# Reading a nanobody interface on Prp through its mutants

Our target is the ribosomal processing cysteine protease Prp, from Eubacteriales.

Here is the target sequence: MTKVVFRRDAEGMVSSVDILGHAGYADEGEDIVCAAITSAVQLAHIMLNDMMGLVFDTVVEQEGAHIAMDFSDDVREAAQNVLEALQMHYREMQENYPEFIQVTEV

And here is the starting nanobody, numbered sequentially rather than by an antibody scheme: QVQLQESGGGLVQPGGSLRLSCAASGSVFSDHEAGWYRQAPGKQRELVAAITKVDGTKYADSVKGRFTISRDNAKNTVYLQMNSLKPEDTAVYYCTAVKWFAGEEYWGQGTQVTVSS

The predicted pose of the binder on its target:
Amino acid sequence: MTKVVFRRDAEGMVSSVDILGHAGYADEGEDIVCAAITSAVQLAHIMLNDMMGLVFDTVVEQEGAHIAMDFSDDVREAAQNVLEALQMHYREMQENYPEFIQVTEV
Amino acid sequence: QVQLQESGGGLVQPGGSLRLSCAASGSVFSDHEAGWYRQAPGKQRELVAAITKVDGTKYADSVKGRFTISRDNAKNTVYLQMNSLKPEDTAVYYCTAVKWFAGEEYWGQGTQVTVSS
């Protein structure tokens, strides 16, 4: 089970995304969903950092299967379209693979 | 194997200027986010400035308006122009290059900057 947590600030803007995966092994099919989750966040990161030139806090930990992005006030608004698309995508994945991905918002 | 080497540190009086350089042994700065970090004795290491491969920049609040990060991809070099230096800028300055999802993170050895009268 991979957990994806979106946090929003008081204005309703996404301020951070945390992806917490099961380290190492998964049930049959979970490896494919984990790869899809990682691919989507990497694409989002390319759009934000490489295309838009935004600098934000990034964590990529292979052993813990932890990927995090944290957006300070100066870049947060510019990141919203990409972050909202990512959330929509992960919610659709949850509908199709509810045993493998859980999306929450706090 | 990429190596980063800082230069341009030294002793300078308050209000003075220094230009730090970070030379890479290979072509890395066209494909990585570059940064300058600093660490004073007894303090945590902190980000000073970063530049993306499309020249997006970010600065620590304490250095905005005084420091400028830039890069020259043809020379495989990243610079930190430091103006209006203050005693609190005294630290070891480290150059970095990071490609987040490739697991590539390179650090230089550090160069000492001392601001003192």

Every structure and every effect on binding that follows comes from computation, with no experiment behind it.

## K58F and F101E

Against the target, the form with K58F and F101E is predicted to perform far worse than the starting design, which remains our template, the best design so far.

Look at what these binder residues do in the template. K58, in CDR2, lies against the target's V55 and hydrogen-bonds to its S72. F101, in CDR3, nestles among the target's V41, Q42, H45, V60 and I67. One mutation removes a hydrogen-bond donor, and the other brings a charge to a largely nonpolar patch. Either could hurt, but the mutant has no reliable pose, and we cannot divide the blame.

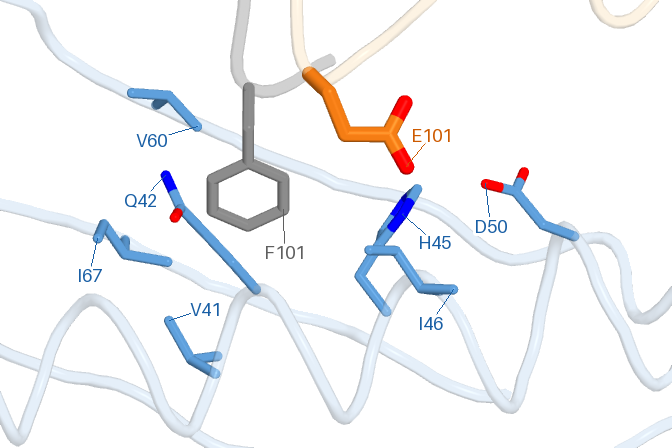
The F101E site near target V41, Q42, H45, I46, D50, V60 and I67, with the old side chain gray, the new one orange and the target's residues blue. Each close-up shows one of several predicted models, with close polar atoms joined by dashes; the text follows the consensus of the predictions, so the two can differ.

## K53P

Think of K53P as a large predicted downgrade to binding. In the template, this CDR2 lysine rests against the target's D50 and forms a salt bridge with it. Proline has no charge to offer, and it also restricts the backbone, so the loop's shape may suffer too. That is inference, since the mutant cannot be placed on the target with any confidence.

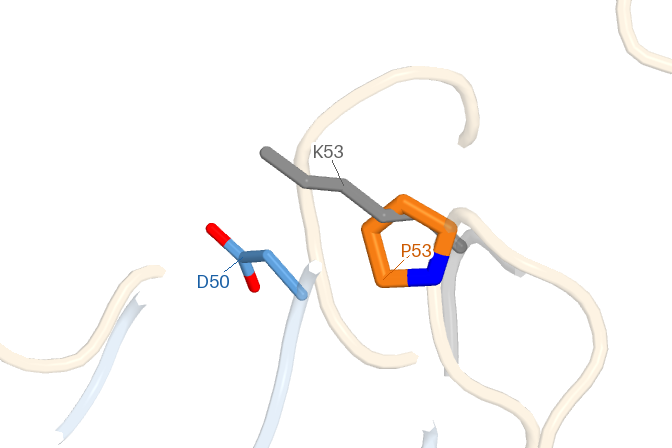
K53P in the binder, shown with target D50.

## T57I and W100Y

For binding to the target, the pair T57I and W100Y is predicted to be beneficial. Both mutations go into the template.

The contacts do little to explain why. Binder position 57, in CDR2, only grazes the target's G53 and V55, whether it is threonine or isoleucine. In CDR3, Y100 sits against the target's H45 and T58, just as the tryptophan does. We have a more hydrophobic residue at the rim and a smaller aromatic at the interface, and this mutant cannot tell us which matters.

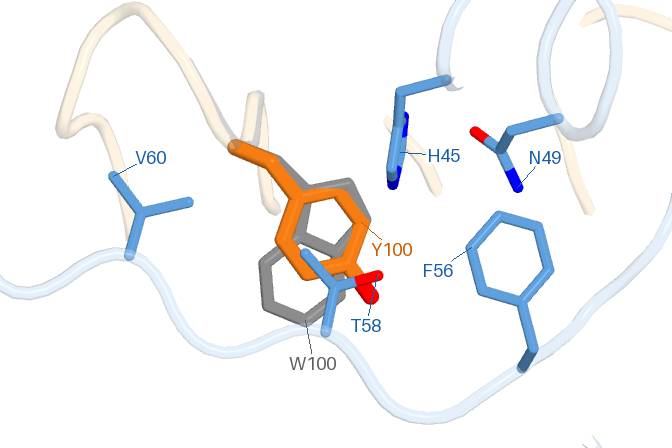
W100Y, with target H45, N49, F56, T58 and V60 around it.

## E33D

The E33D variant of the binder loses predicted affinity, so we keep the glutamate. This CDR1 residue hydrogen-bonds to N49, on a helix of the target, and aspartate makes that bond too.

The losses show up in the binder's CDR2, where A50 comes away from the target's V55 and T52 from its G53. Aspartate is one methylene shorter. Perhaps the binder has to sit a little differently to reach N49, and CDR2 pays for it.

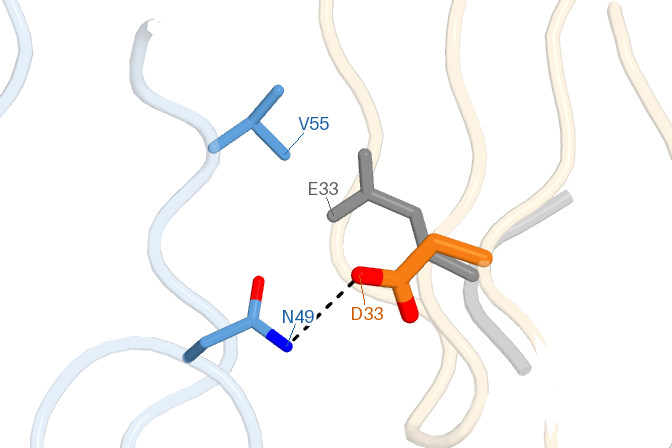
E33D beside target N49 and V55.

## A50L

Carrying A50L, the modelled complex appears less stable than the template. The binder's A50, in CDR2, touches the target's V55, and you might expect leucine to suit that hydrophobic partner. It does keep the contact, but the binder's T52 loses touch with the target's G53. The likely reading is that space is tight, and extra bulk props the two surfaces apart. Alanine stays.

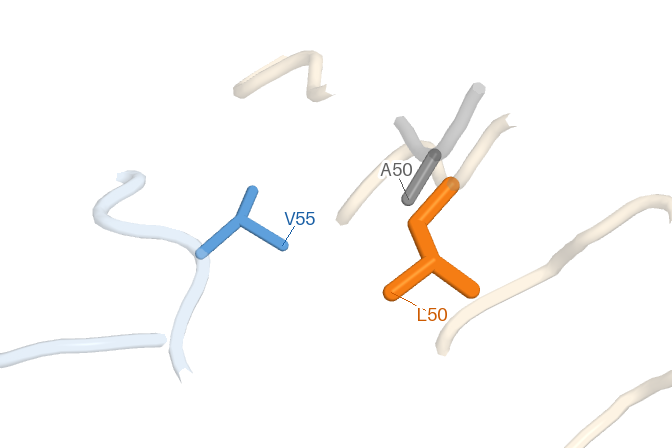
A50L facing target V55.

## Y100H

Against the target, the Y100H form is predicted to perform on a par with the template. Histidine lies against the target's H45 and T58, as tyrosine does. A smaller, more polar ring apparently serves just as well, which suggests that the tyrosine hydroxyl is not essential. With nothing gained, we keep Y100.

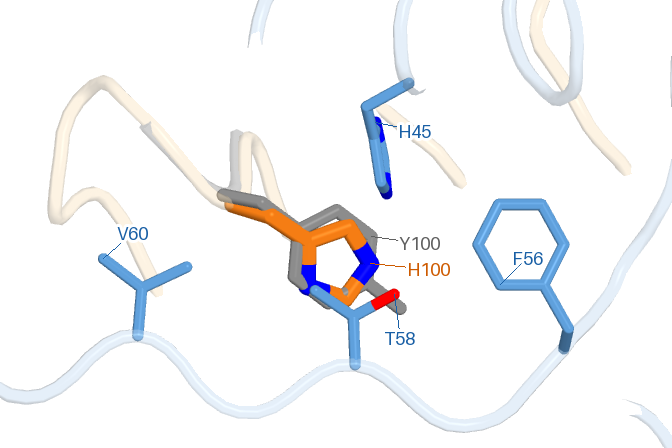
Y100H among target H45, F56, T58 and V60.

## E33R and I57T

Think of E33R with I57T as a major downgrade to predicted binding. The binder's R33 gives up the hydrogen bond to the target's N49 and bonds instead to the backbone of its F56. Position 57, back to threonine, still brushes the target's V55 but no longer G53.

Reversing a charge and changing its partner looks like the bigger disturbance. But we have also undone part of an earlier gain, so we cannot pin the result on arginine. Neither mutation is kept.

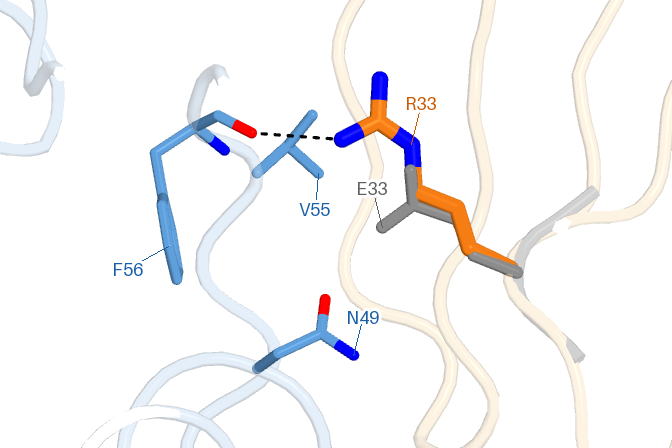
E33R, drawn with target N49, V55 and F56.

## E33L and F101N

For binding to the target, E33L together with F101N is computed to be detrimental, and the template stands. Leucine has no side-chain group for a hydrogen bond, and it only skims the target's N49 and V55. N101 leans on the target's Q42 and bonds to its backbone, but abandons the rest of the phenylalanine's patch. The salt bridge from binder K53 to target D50 goes as well. Each site gives something up, and either could account for the decline.

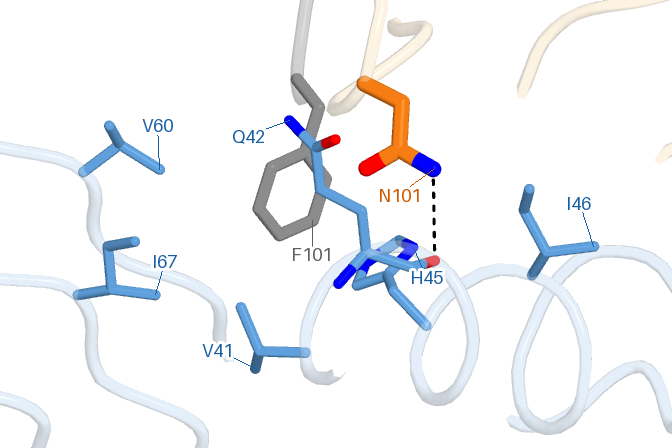
The F101N site, with target V41, Q42, H45, I46, V60 and I67.

## F101D

The F101D variant is expected to lose affinity. This time binder position 101 changes alone. Aspartate leaves the patch around the target's V41, V60 and I67 and settles against its I46, close to its D50. So we trade nonpolar contact for two negative charges near each other, a plausible reason for the loss. We stay with the template.

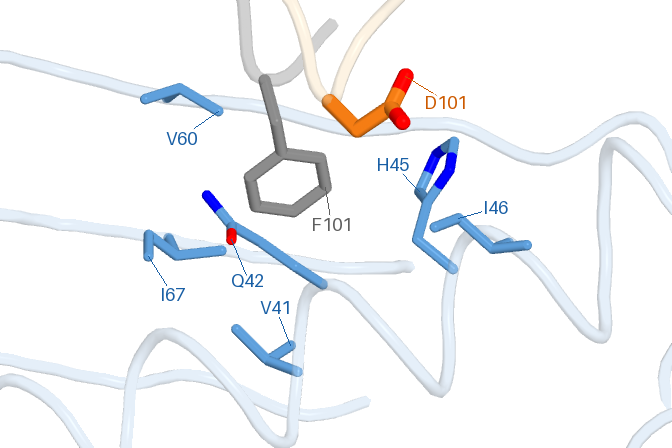
F101D in the neighborhood of target V41, Q42, H45, I46, V60 and I67.

## F101Y

Carrying F101Y, the complex appears less stable than the template in the prediction. We add only a hydroxyl, yet the ring changes partners. The binder's Y101 lies against the target's Q42 and I46, makes a backbone hydrogen bond with Q42, and hydrogen-bonds to D50. It no longer touches the target's V41, H45, V60 or I67. For a ring this large, the new bonds apparently do not repay the move, and the mutation is dropped.

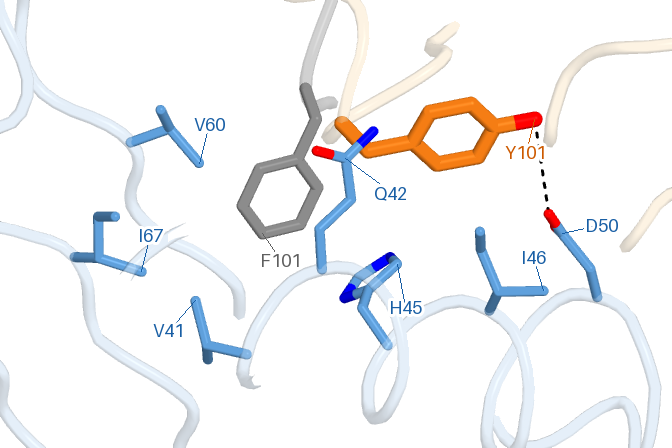
F101Y, shown with target V41, Q42, H45, I46, D50, V60 and I67.

## K53R and F101I

Against the target, the form with K53R and F101I performs far worse than the template, by prediction. The binder's R53 preserves both the contact and the salt bridge with the target's D50. I101 holds on to the target's Q42 and H45 but falls short of V41, V60 and I67.

The visible loss is at 101, where a branched side chain replaces a flat ring. Still, arginine is never tested alone, so we cannot clear it. Both mutations are set aside.

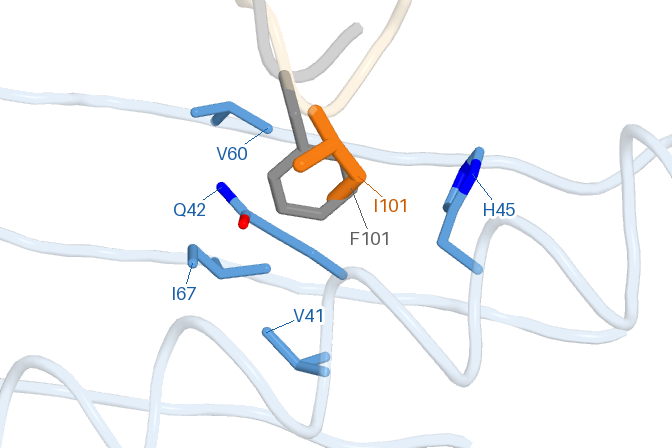
The F101I site near target V41, Q42, H45, V60 and I67.

## E33N

Think of E33N as a predicted downgrade to binding. Asparagine keeps the hydrogen bond to the target's N49, but the binder's A50 slips away from the target's V55. Notice the resemblance to E33D. Charged or neutral, the shorter side chain makes the bond and costs a contact in CDR2. That points toward the glutamate's length, and E33 stays.

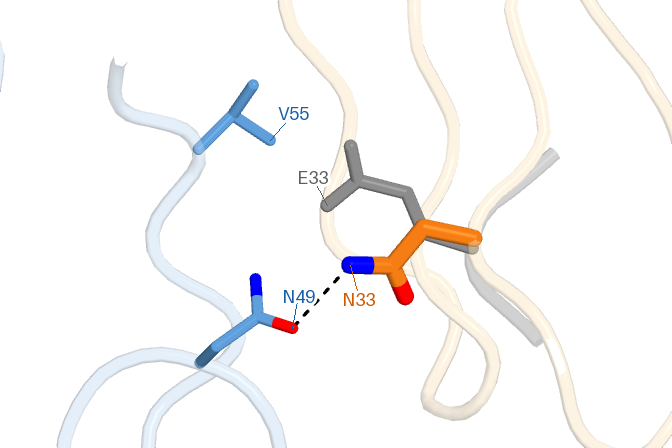
E33N next to target N49 and V55.

## F101P

For binding to the target, F101P is predicted to be strongly detrimental. The ring that lies among the target's V41, Q42, H45, V60 and I67 is gone, and proline also removes a backbone NH and constrains CDR3. A distorted loop is a reasonable guess, though no trustworthy pose emerges to check it against. The template is unchanged.

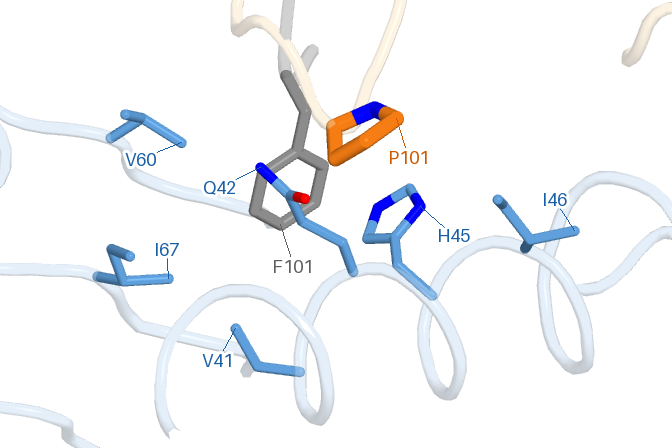
F101P, with target V41, Q42, H45, I46, V60 and I67 nearby.

## T52D

The T52D variant suffers a large loss of predicted affinity. The binder's T52, in CDR2, fits against G53 in a loop of the target. Glycine has no side chain, so this is a close approach to the backbone, probably a poor place for a carboxylate that would have to shed water. The mutant's placement is too uncertain to say more, and we keep threonine.

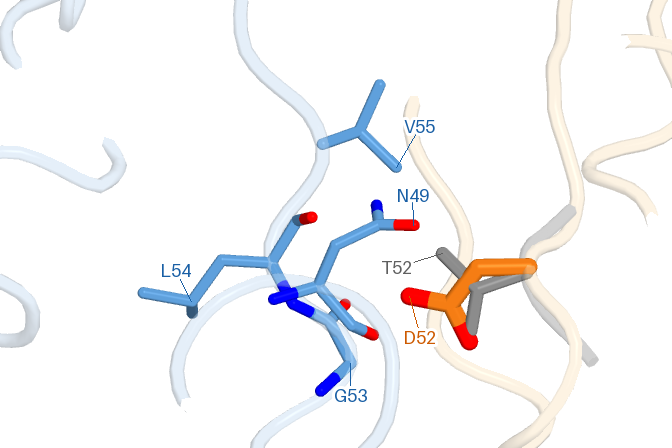
T52D, with the variant laid onto the earlier design's pose, beside target N49, G53, L54 and V55.

## F101S

Carrying F101S, the modelled complex appears more stable than the template, and this mutant becomes the new template.

Serine gives up most of the phenylalanine's patch and touches the target's Q42 and I46. The interesting changes are elsewhere. The binder's E33 now also lies against the target's V55. And K99, in CDR3, forms a salt bridge with the target's D50, while the bridge from K53 is lost.

Why serine, when the other replacements fare badly? Being polar is evidently not enough, given aspartate and tyrosine. My inference is that a very small, uncharged residue, without proline's rigidity, lets CDR3 settle in a way that brings K99 to D50.

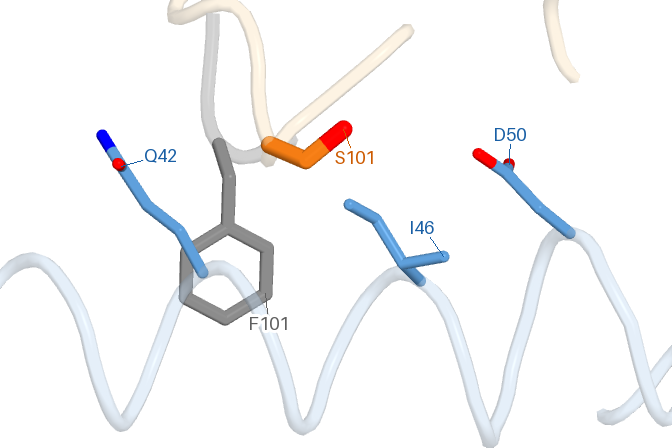
F101S, with the old binder laid onto the new pose, near target Q42, I46 and D50.

## E33D and Y100F

Against the target, the form with E33D and Y100F is predicted to perform far worse than our new template, and neither mutation is kept.

The pose shifts. The binder's F100 keeps the target's H45 and T58 and spreads onto V41, Q42, V60, I67 and M69. D33 still bonds to the target's N49 but loses V55. In CDR2, A50 leaves the target's V55, T52 leaves G53, and K53 regains its salt bridge with D50 while no longer nestling against it.

So CDR3 gains contact as CDR2 loosens. We have seen E33D loosen CDR2 on its own, but Y100F may contribute too.

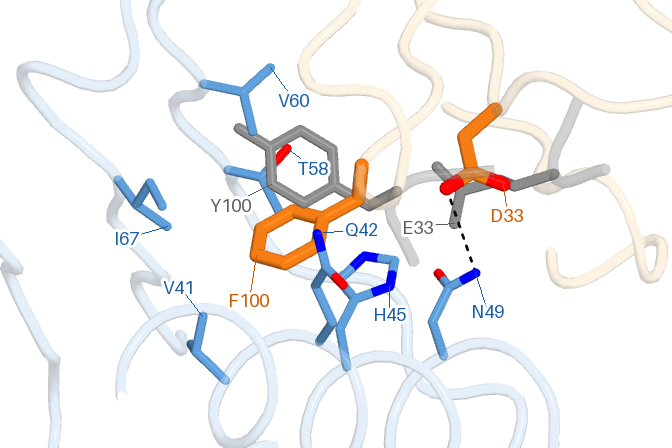
Y100F and E33D, with target V41, Q42, H45, N49, T58, V60 and I67.

## Y100W

Think of Y100W as a neutral mutation for predicted binding. Tryptophan keeps the target's H45 and T58 and extends to V41, Q42, V60 and I67, the patch that F101 once filled. Meanwhile, the binder's S101 loses the target's Q42. The broader contact brings no net benefit, so tyrosine stays.

This hints that T57I may have mattered in the earlier pair. Position 101 has changed since then, though, so it is only a hint.

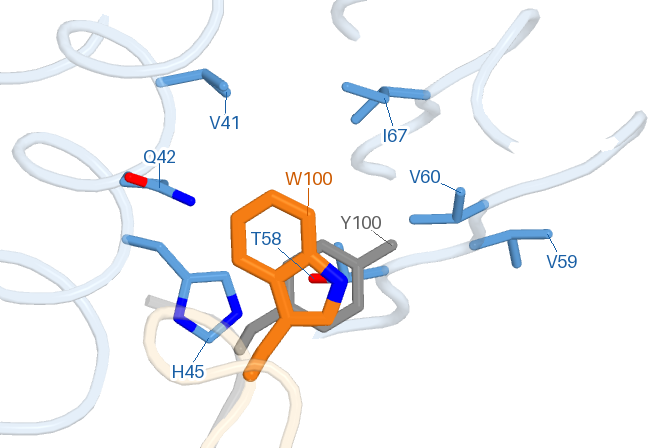
Y100W amid target V41, Q42, H45, T58, V59, V60 and I67.

## S101Q

For binding to the target, S101Q is computed to be severely detrimental. Locally it looks fine: glutamine keeps the target's Q42 and I46 and adds a hydrogen bond to the Q42 backbone. But the salt bridge from binder K99 to target D50 disappears. This fits the idea that serine helps by being small and leaving room for that bridge, and we keep it.

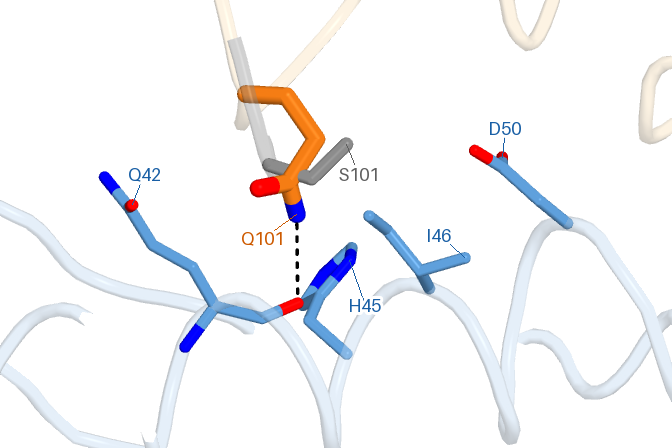
S101Q alongside target Q42, H45, I46 and D50.

## E33S

The E33S variant loses a great deal of predicted affinity. Serine still hydrogen-bonds to the target's N49 but no longer touches V55. CDR3 rearranges too. The binder's Y100 gains a backbone hydrogen bond with the target's H45, contact with N49 and a bond to the backbone of F56. Yet K99 loses its bridge to the target's D50, and S101 loses Q42.

Once again, the bond to N49 is not enough. Glutamate seems to help hold the surrounding loops in position, and it stays.

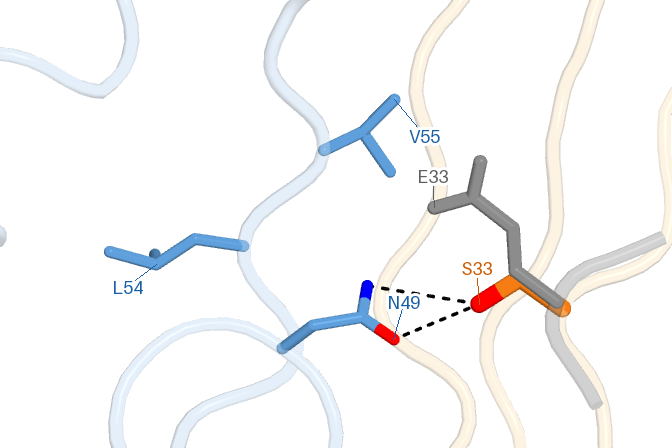
E33S, shown with target N49, L54 and V55.

## The resulting design and what Prp wants

The best design overall is the F101S mutant, which also carries T57I and W100Y. It is predicted to bind far better than the start, and its modelled interface is moderately confident.

Here is its sequence: QVQLQESGGGLVQPGGSLRLSCAASGSVFSDHEAGWYRQAPGKQRELVAAITKVDGIKYADSVKGRFTISRDNAKNTVYLQMNSLKPEDTAVYYCTAVKYSAGEEYWGQGTQVTVSS

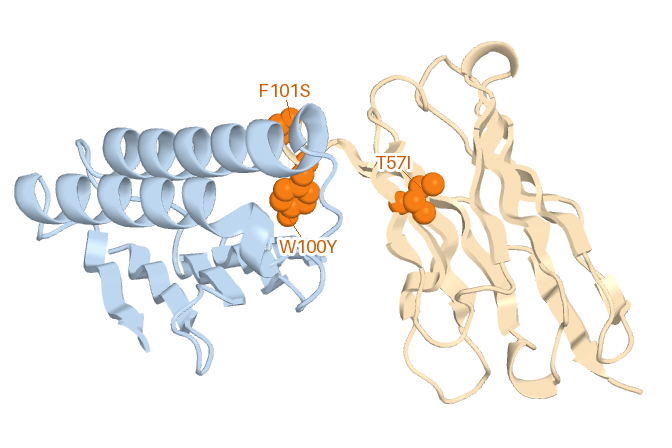
The whole final complex, with the target pale blue, the binder pale orange and the side chains that differ from the start as orange spheres.

So what do the predictions favor? Start with the target's helical face. They favor glutamate at binder position 33, long enough to bond to the target's N49 while touching the nearby V55. They favor positive charge by the target's D50, where the binder's K99 makes the salt bridge and K53 and V54 lie alongside.

Against the target's loops, they favor a close fit, with the binder's small A50 on V55 and its uncharged T52 on G53. The binder's K58 also rests on V55, bonds to S72 and, in the final model, forms a salt bridge with D74. I57 is retained at the rim, though its own contribution is unresolved.

In CDR3, they favor an aromatic ring at 100 against the target's H45 and T58, with tyrosine, histidine and tryptophan comparable where tested. At 101 they favor serine beside the target's Q42 and I46, with phenylalanine next best.

They disfavor shortening E33, adding bulk at 50, placing an acid at 52 or 101, putting proline at 53 or 101, and using a larger polar residue at 101. Above all, judge a mutation by the whole interface. On this target, a side chain can keep its contacts, or add to them, and predicted binding can still fall as its neighbors lose theirs.